Student: The target is a PqqD family protein from Rothia kristinae, with this sequence: MSTEHASEEVPLPPFRVSPRTAWVDSRAQAQLCYVARPPEVGPQTLTGPGRALWLSWADGEPFDAGVRRLAREYGAPVQTVAADAEALARQLLDLGLLEPLGEPEMPGRD

The starting minibinder is: MKIYYIYIKFWFASEEVKKKFMKVLDKIKEKYVVLEEEENEDSVKIKLKVTEEELLKVKYKLNDIMEKLWLTGKIYSAMKIREKKN

Predicted complex (target, then binder):
Amino acid sequence: MSTEHASEEVPLPPFRVSPRTAWVDSRAQAQLCYVARPPEVGPQTLTGPGRALWLSWADGEPFDAGVRRLAREYGAPVQTVAADAEALARQLLDLGLLEPLGEPEMPGRD
Amino acid sequence: MKIYYIYIKFWFASEEVKKKFMKVLDKIKEKYVVLEEEENEDSVKIKLKVTEEELLKVKYKLNDIMEKLWLTGKIYSAMKIREKKN
């Protein structure tokens, strides 16, 4: 019997909010952020820490700086917030809502 | 006062929906110093000369119409704001 294969983890690449991602922050409702990449990825809803992380990345805040700031604001360990942020970033990269840096998109400047 | 660019991209906008959005821009142009406006088929770029406080008011007004249109199923959009450095 072969031993159980250990999981391999790929390092999180540097990333940005994709220029092809539509999104809007709902300040009037339950503090939600709506994101989509039409037409392939329909609307997703980000709440609480997920919304805060999305807004951090959309503003161009460096990953580590955003994690430390949010850890302070929520009173949570930096390692816990970092792990949650990495998990969310991987999910959003898989969906194409975030994209790795180094691939230019041409909607205009920036 | 500083100079800012606001860039808004639209997905699947009809001409009718875009007119509703542009009415909000018209109100902004009546109240704030807008130096340039470039309108393309799926985007709008405006150049503002405003204070930081005024920029936030413009940002919130644009975000409110974008959210309203998103929630009524009429348009997806995204907004970017950048300060011009001389």
């Amino acid at each position: 019997m072969s031993t159980e294969h250990a999981s391999e983890e790929v390092p999180l690449p540097p990333f940005r909010v994709s220029p092809r991602t539509a999104w809007v922050d709902s300040r009037a409702q339950a503090q939600l952020c709506y994101v989509a990449r039409p037409p392939e990825v329909g609307p997703q809803t980000l709440t609480g820490p997920g919304r805060a992380l999305w807004l951090s990345w959309a503003d161009g805040e460096p990953f580590d700086a955003g994690v430390r700031r949010l850890a302070r604001e929520y009173g949570a360990p930096v390692q816990t917030v970092a792990a949650d942020a990495e998990a969310l970033a991987r999910q959003l990269l898989d969906l194409g809502l975030l994209e790795p840096l180094g691939e230019p998109e041409m909607p205009g400047r920036d | 006062m500083k100079i800012y660019y606001i860039y808004i991209k639209f997905w699947f906008a009809s001409e009718e929906v875009k007119k509703k959005f542009m009415k909000v821009l018209d109100k902004i142009k009546e109240k704030y110093v807008v130096l340039e406006e470039e309108e393309n088929e799926d985007s709008v770029k405006i150049k503002l000369k405003v204070t930081e406080e005024e920029l936030l008011k413009v940002k919130y007004k644009l975000n409110d119409i974008m959210e309203k249109l998103w929630l009524t199923g009429k348009i997806y959009s995204a907004m970017k704001i950048r300060e011009k450095k001389n």

Tutor: Every structure and outcome here is predicted, and none comes from measurement.

Student: In the first trial, does the binder's Glu67Arg variant bind more tightly or more loosely than the starting design?

Tutor: Far more loosely, by prediction. Glu67, on the binder's second helix, hydrogen-bonds to target Ser26 and rests against it. With arginine, no reliable bound arrangement emerges. A longer, positive side chain may be a poor match for this loop, which also carries the target's Arg27. The starting design remains the parent sequence, on which the next substitution is made.

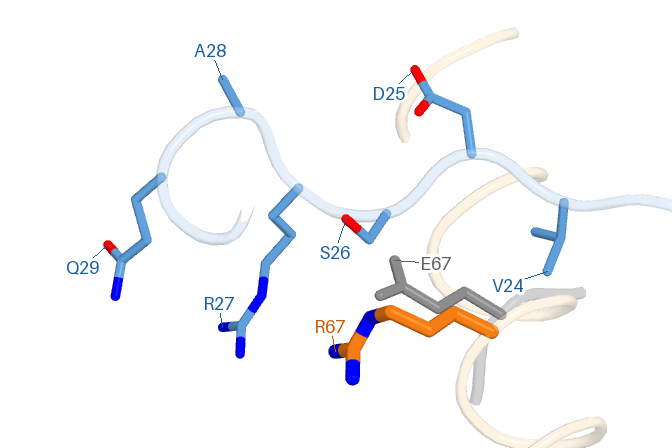
Glu67Arg beside target residues Val24 to Gln29, with the old side chain gray, the new one orange and the target's residues blue. Only one of the repeated predictions is pictured each time, with dashes for its possible hydrogen bonds; a bond that most other predictions lack is treated as absent in the text.

Student: Is Ser77Leu a gain or a loss for binding?

Tutor: A large predicted loss. Ser77, in the binder's fourth strand, forms a backbone-to-backbone hydrogen bond with target Trp23. Leucine has the same backbone groups, yet the complex becomes uncertain. Its bulk may keep the two strands from coming close enough to pair.

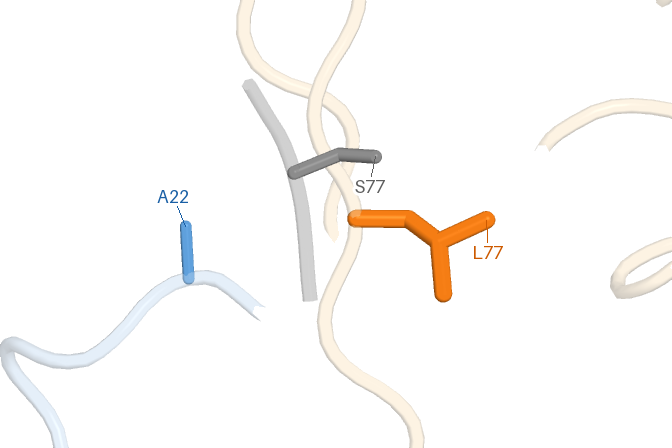
Ser77Leu, overlaid on the parent's pose, near target Ala22.

Student: Is Glu67Ile likely to make the binder stickier?

Tutor: No, it is predicted to be much less sticky. The binder has no dependable placement on the target. Isoleucine's side chain cannot replace glutamate's hydrogen bond to target Ser26, which suggests that nonpolar contact alone is not enough here.

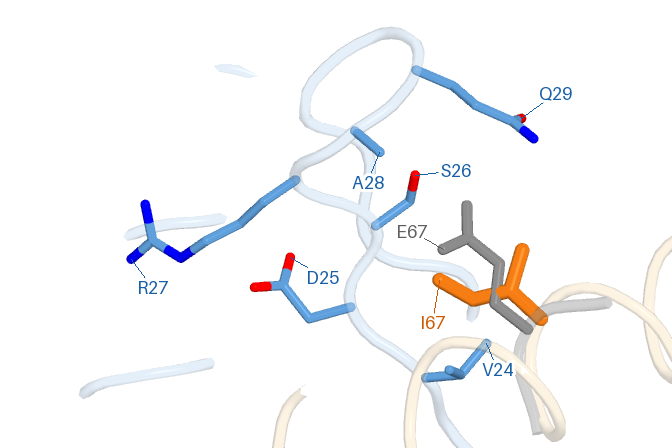
Glu67Ile with target Ser26, Arg27 and their neighbors.

Student: Is Arg82Met a stronger binder than the parent sequence?

Tutor: Yes, it is computed to be far stronger. Arg82, in the binder's fourth strand, lies against target Asp110 and forms a salt bridge with it, whereas methionine makes no lasting target contact. The contacts do not explain the gain, though a salt bridge to the target's very last residue may be worth little if that end is mobile. Arg82Met joins the parent sequence.

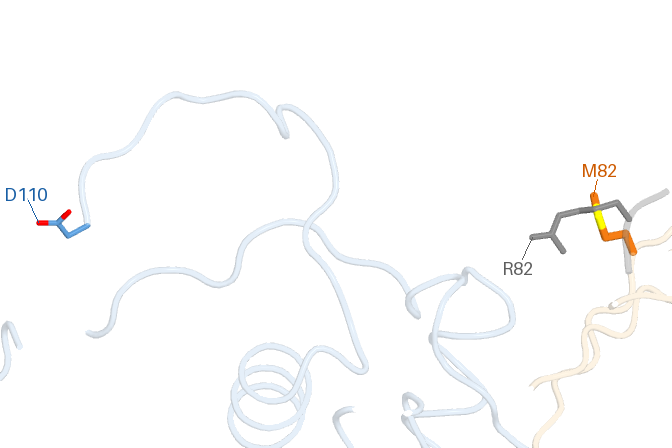
Arg82Met and target Asp110.

Student: Does Leu71Tyr/Tyr76Lys bind more tightly or more loosely than this new parent?

Tutor: Much more loosely, as modelled. Binder Leu71 touches target Tyr34, while binder Tyr76 covers target Ala22, Ala36, Pro38 and Pro43. The variant has no convincing way to dock. Lysine plausibly suits that nonpolar patch poorly, and tyrosine could crowd position 71, but their effects cannot be separated.

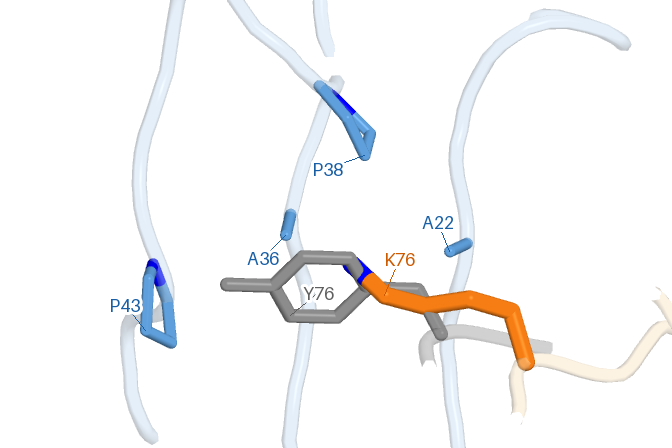
Tyr76Lys, overlaid on the parent's pose, with target Ala22, Ala36, Pro38 and Pro43.

Student: With Met82 now in the binder, is Glu67Ile a gain or a loss?

Tutor: Again a large loss in the prediction. In this parent, Glu67 touches target Tyr34 as well as hydrogen-bonding to target Ser26. Isoleucine once more leaves the binding mode unresolved, so the improvement at position 82 does not appear to make the glutamate dispensable.

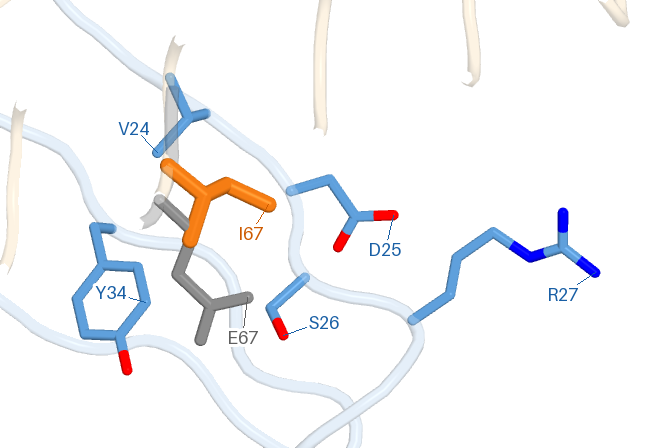
Glu67Ile with target Val24 to Arg27 and Tyr34.

Student: Should Tyr60Asn make the binder stickier?

Tutor: Yes, it is expected to be stickier. Tyr60, on the binder's second helix, only grazes target Arg27, while asparagine sits against it and forms a hydrogen bond. Binder Asn63 also gains contact with that arginine, although binder Phe12 loses touch with target Pro38. A short polar side chain seems a better partner for the arginine than the large ring. Tyr60Asn is carried forward.

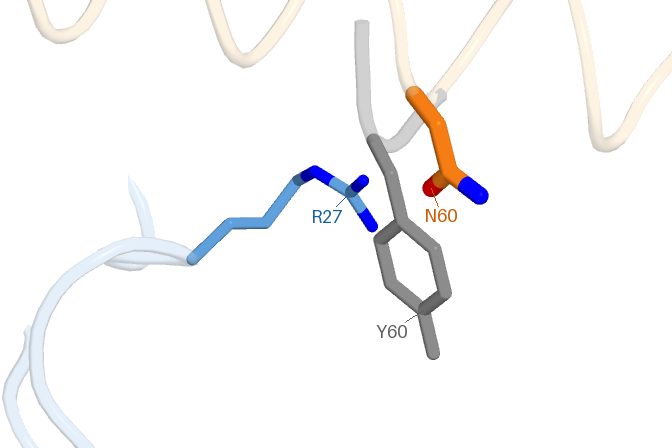
Tyr60Asn beside target Arg27.

Student: Is Trp70Phe stronger than the parent sequence?

Tutor: No, it is predicted to be far weaker. Binder Trp70 reaches from the second helix across the target's strands, touching Ala22, Trp23, Val24, Tyr34, Val35 and Ala36. Phenylalanine reaches the same residues. Elsewhere, binder Phe12 regains target Pro38, and target Val24 trades contact with binder Met66 for binder Glu67. The smaller ring probably fills this broad hydrophobic surface less completely, even with the same neighbors.

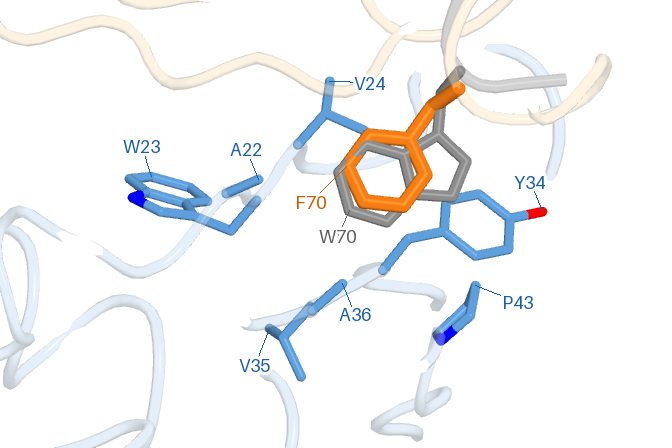
Trp70Phe against target Ala22 to Val24, Tyr34 to Ala36, and Pro43.

Student: Is Asn40Leu a gain or a loss?

Tutor: Neither; the prediction is a wash. Position 40, in the binder's second strand, has no persistent target contact with either side chain, which may be why its polarity matters little. The parent sequence keeps asparagine.

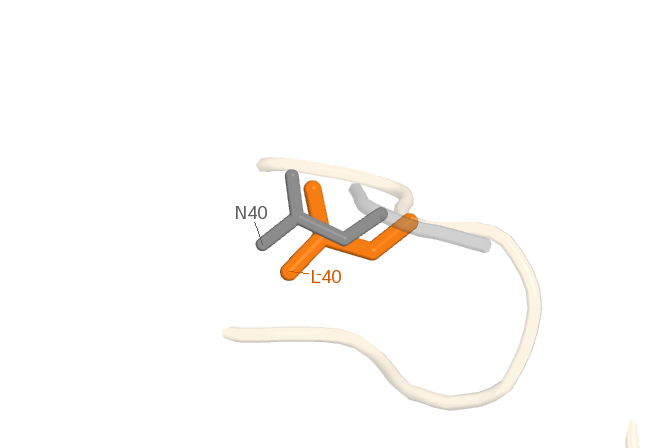
Asn40Leu, with no target residue near enough to show.

Student: Is Asn63Gly/Met66Trp likely to be stickier?

Tutor: No, it is modelled as much less sticky. On the binder's second helix, Asn63 hydrogen-bonds to the backbone of target Asp25 and touches target Arg27, while Met66 rests on target Val24. No trustworthy complex emerges for the variant. Glycine removes a bonding side chain and can loosen a helix, and tryptophan may be too bulky. Either could be responsible.

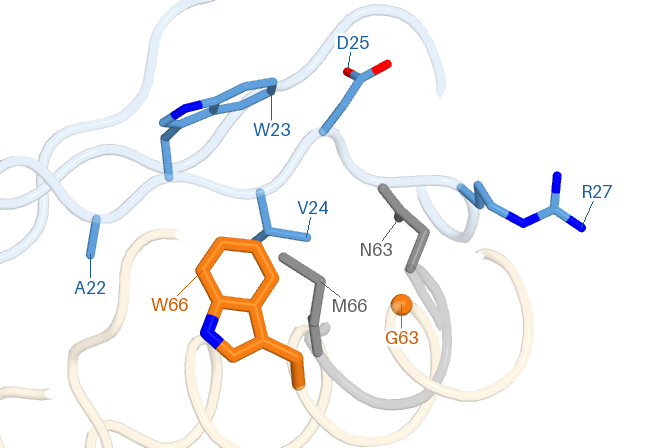
Asn63Gly/Met66Trp, overlaid on the parent's pose, near target Ala22 to Asp25 and Arg27.

Student: Does Ser77Ala bind more tightly or more loosely?

Tutor: Neither; it is predicted to bind about as well. Alanine preserves the backbone hydrogen bond to target Trp23, so serine's hydroxyl appears unnecessary. Taken with the leucine result, this points to small size as the useful property. Serine stays in the parent sequence.

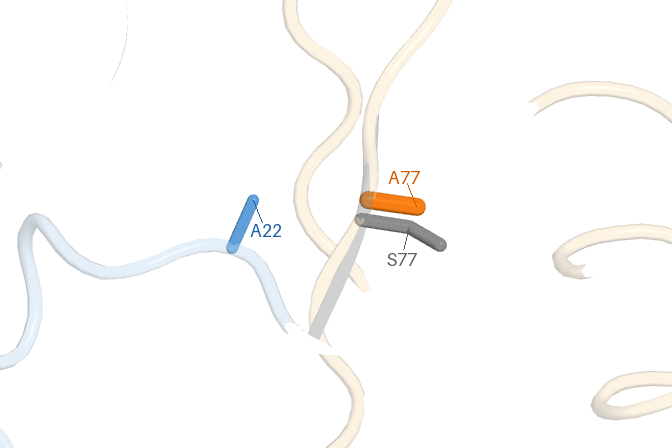
Ser77Ala next to target Ala22.

Student: Does Glu67Asn/Ser77Phe come out as a gain or a loss?

Tutor: A large computed loss. In the current parent, binder Glu67 hydrogen-bonds to target Ser26 and the backbone of target Arg27 and Ala28, and touches target Tyr34. The variant's placement is unclear. Asparagine may be too short for that network, and phenylalanine may obstruct the pairing with target Trp23, but this trial isolates neither.

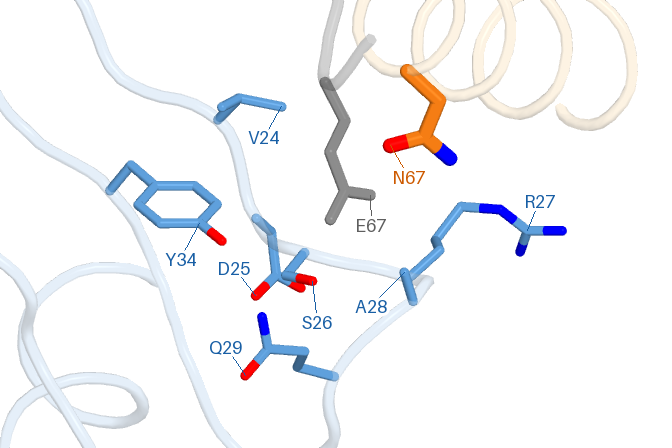
Glu67Asn, overlaid on the parent's pose, with target Val24 to Gln29 and Tyr34.

Student: Would Tyr76Ile make the binder stickier?

Tutor: No, far less sticky is the prediction. Tyr76, in the binder's fourth strand, now lies against target Pro38 and Pro43, and with isoleucine there is no well-defined complex. Aromatic rings often stack favorably on proline, and a branched aliphatic side chain may be unable to reproduce that flat contact.

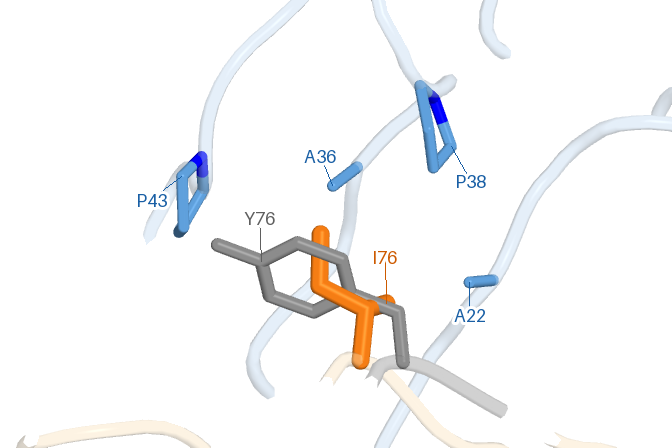
Tyr76Ile among target Ala22, Ala36, Pro38 and Pro43.

Student: Is Trp11Val/Asn63Gln a stronger binder than the parent sequence?

Tutor: Yes, stronger by prediction. Trp11, in the binder's first strand, contacts target Arg20, Thr21 and Ala22, whereas valine merely brushes target Pro38. Binder Gln63 keeps asparagine's hydrogen bond to the target's Asp25 backbone and its contact with Arg27. The large ring at position 11 thus seems dispensable, but the contacts do not reveal which substitution helps, or why. Both enter the parent sequence.

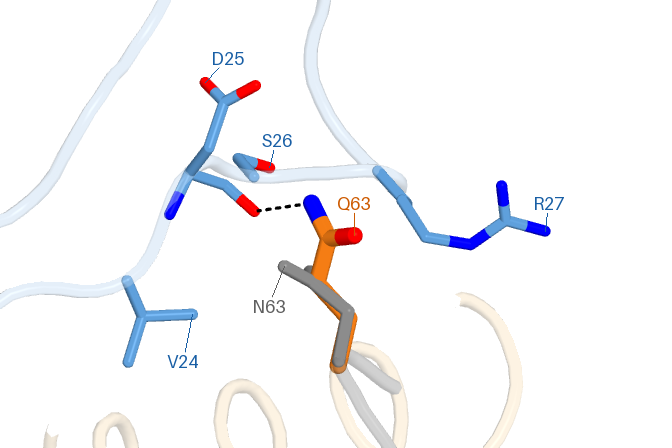
Asn63Gln alongside target Val24 to Arg27.

Student: Does Met66Trp alone bind more tightly or more loosely?

Tutor: Far more loosely, as computed. Binder Met66 leans on target Val24, and tryptophan leaves the docking in doubt. A flexible chain probably fits where a rigid double ring cannot. This substitution could therefore account for the earlier loss with Asn63Gly/Met66Trp, though that does not show glycine to be harmless.

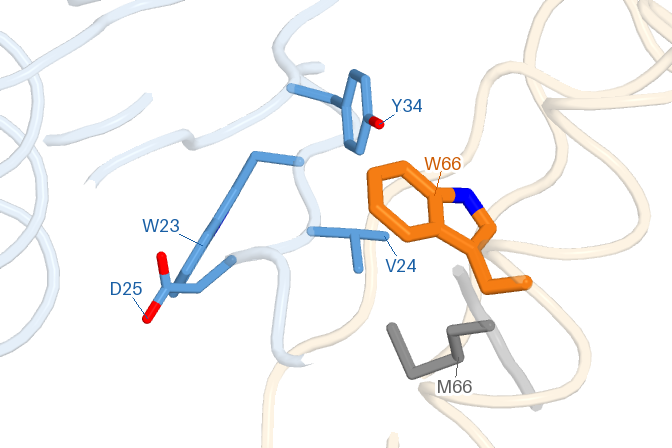
Met66Trp, overlaid on the parent's pose, with target Trp23, Val24, Asp25 and Tyr34.

Student: Is Gln63Arg/Asp64Asn a gain or a loss?

Tutor: A large predicted loss. Binder Arg63 keeps the hydrogen bond to the target's Asp25 backbone, adds one to the Ser26 backbone and forms a salt bridge with Asp25. However, it also puts positive charge near target Arg27. That arginine still touches binder Asn64, but loses the salt bridge it had with Asp64 and its hydrogen bond with binder Asn60. Binder Val11 gains contact with target Arg20 and Ala22. The poorer charge match around target Arg27 plausibly outweighs all the additions, though neither substitution can be blamed alone.

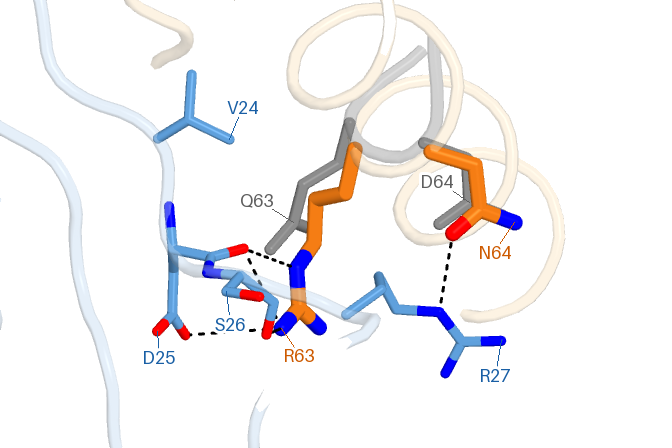
Gln63Arg/Asp64Asn with target Val24, Asp25, Ser26 and Arg27.

Student: Is Tyr76Asp likely to be stickier?

Tutor: No, it is expected to be much less sticky. The ring that covers target Pro38 and Pro43 is gone, and no credible bound arrangement remains. Aspartate is short and costly to remove from water, so it probably has little to offer this nonpolar patch.

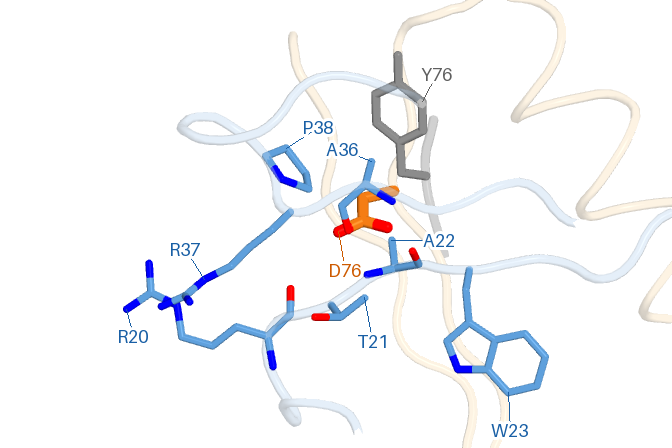
Tyr76Asp, overlaid on the parent's pose, near target Arg20 to Trp23 and Ala36 to Pro38.

Student: Is Ser77Val stronger than the parent sequence?

Tutor: No, it is modelled as far weaker. The backbone hydrogen bond to target Trp23 survives, and binder Tyr76 even gains contact with target Ala36, so the contacts alone do not explain it. Since alanine is tolerated and leucine is not, even valine's branch may be too much for this spot.

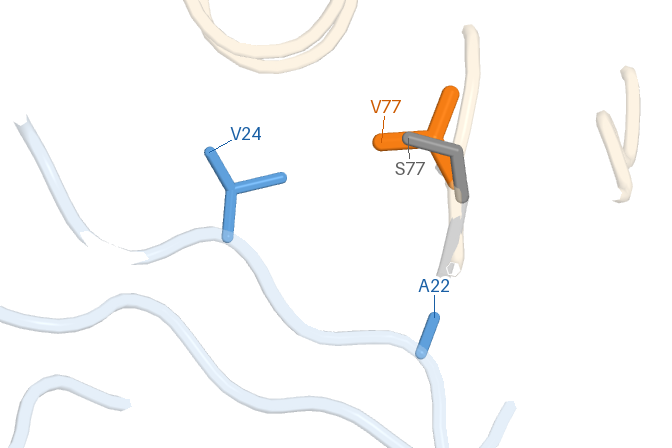
Ser77Val near target Ala22 and Val24.

Student: Does Gln63His bind more tightly or more loosely?

Tutor: Much more loosely, according to the prediction. Binder Gln63 hydrogen-bonds to the target's Asp25 backbone and lies against its Arg27, while the histidine variant cannot be placed reliably. Asparagine and glutamine both make that bond with an amide, and a rigid ring may present its bonding groups at an unsuitable angle.

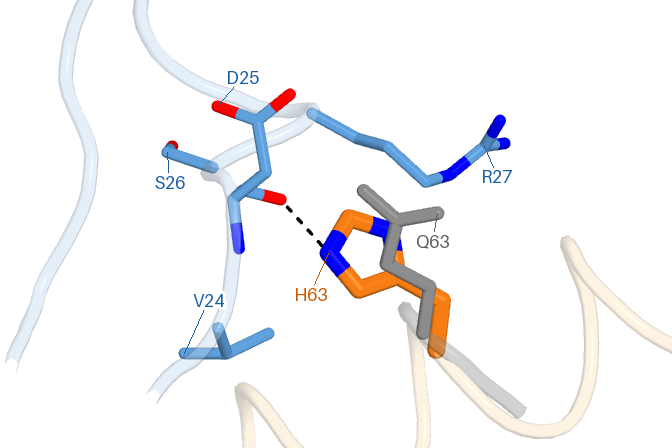
Gln63His beside target Val24 to Arg27.

Student: Which design is best overall?

Tutor: The one carrying Trp11Val/Tyr60Asn/Asn63Gln/Arg82Met. It is predicted to bind far better than the starting design, with a confidently modelled interface. Its sequence is: MKIYYIYIKFVFASEEVKKKFMKVLDKIKEKYVVLEEEENEDSVKIKLKVTEEELLKVKNKLQDIMEKLWLTGKIYSAMKIMEKKN

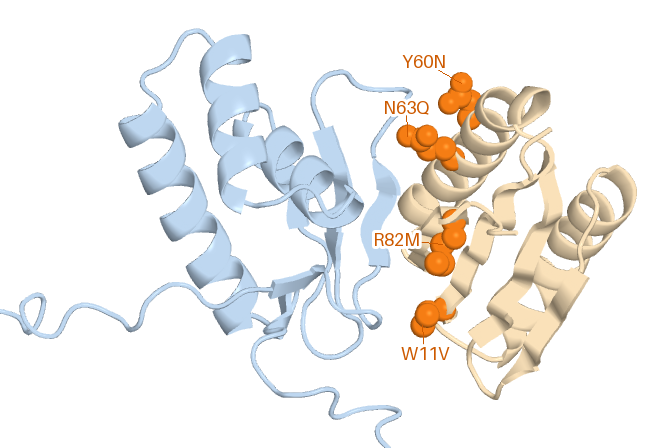
The final complex, with the target pale blue, the binder pale orange and the side chains that differ from the start as orange spheres.

Student: What does this target want from a binder?

Tutor: The predictions favor a helix that offers polar groups to the target's Asp25 to Ala28 stretch and hydrophobic ones to its strands. On the polar side, that means binder Asn60 and a negative Asp64 for target Arg27, an amide at position 63 for the target's Asp25 backbone, and Glu67 for target Ser26 and the adjoining backbone. On the hydrophobic side, it means the full ring of binder Trp70, flanked by flexible Met66 and by Leu71. The case for Asp64 and Leu71 is less direct, since each changes only in a pair.

On the binder's fourth strand, they favor aromatic Tyr76 against the target's prolines, serine or alanine at position 77 for backbone pairing with target Trp23, and methionine over arginine at position 82. They argue against positive charge near target Arg27, isoleucine at binder position 67, histidine at 63, extra bulk at 66 or 77, a smaller ring at 70, and losing the ring at 76.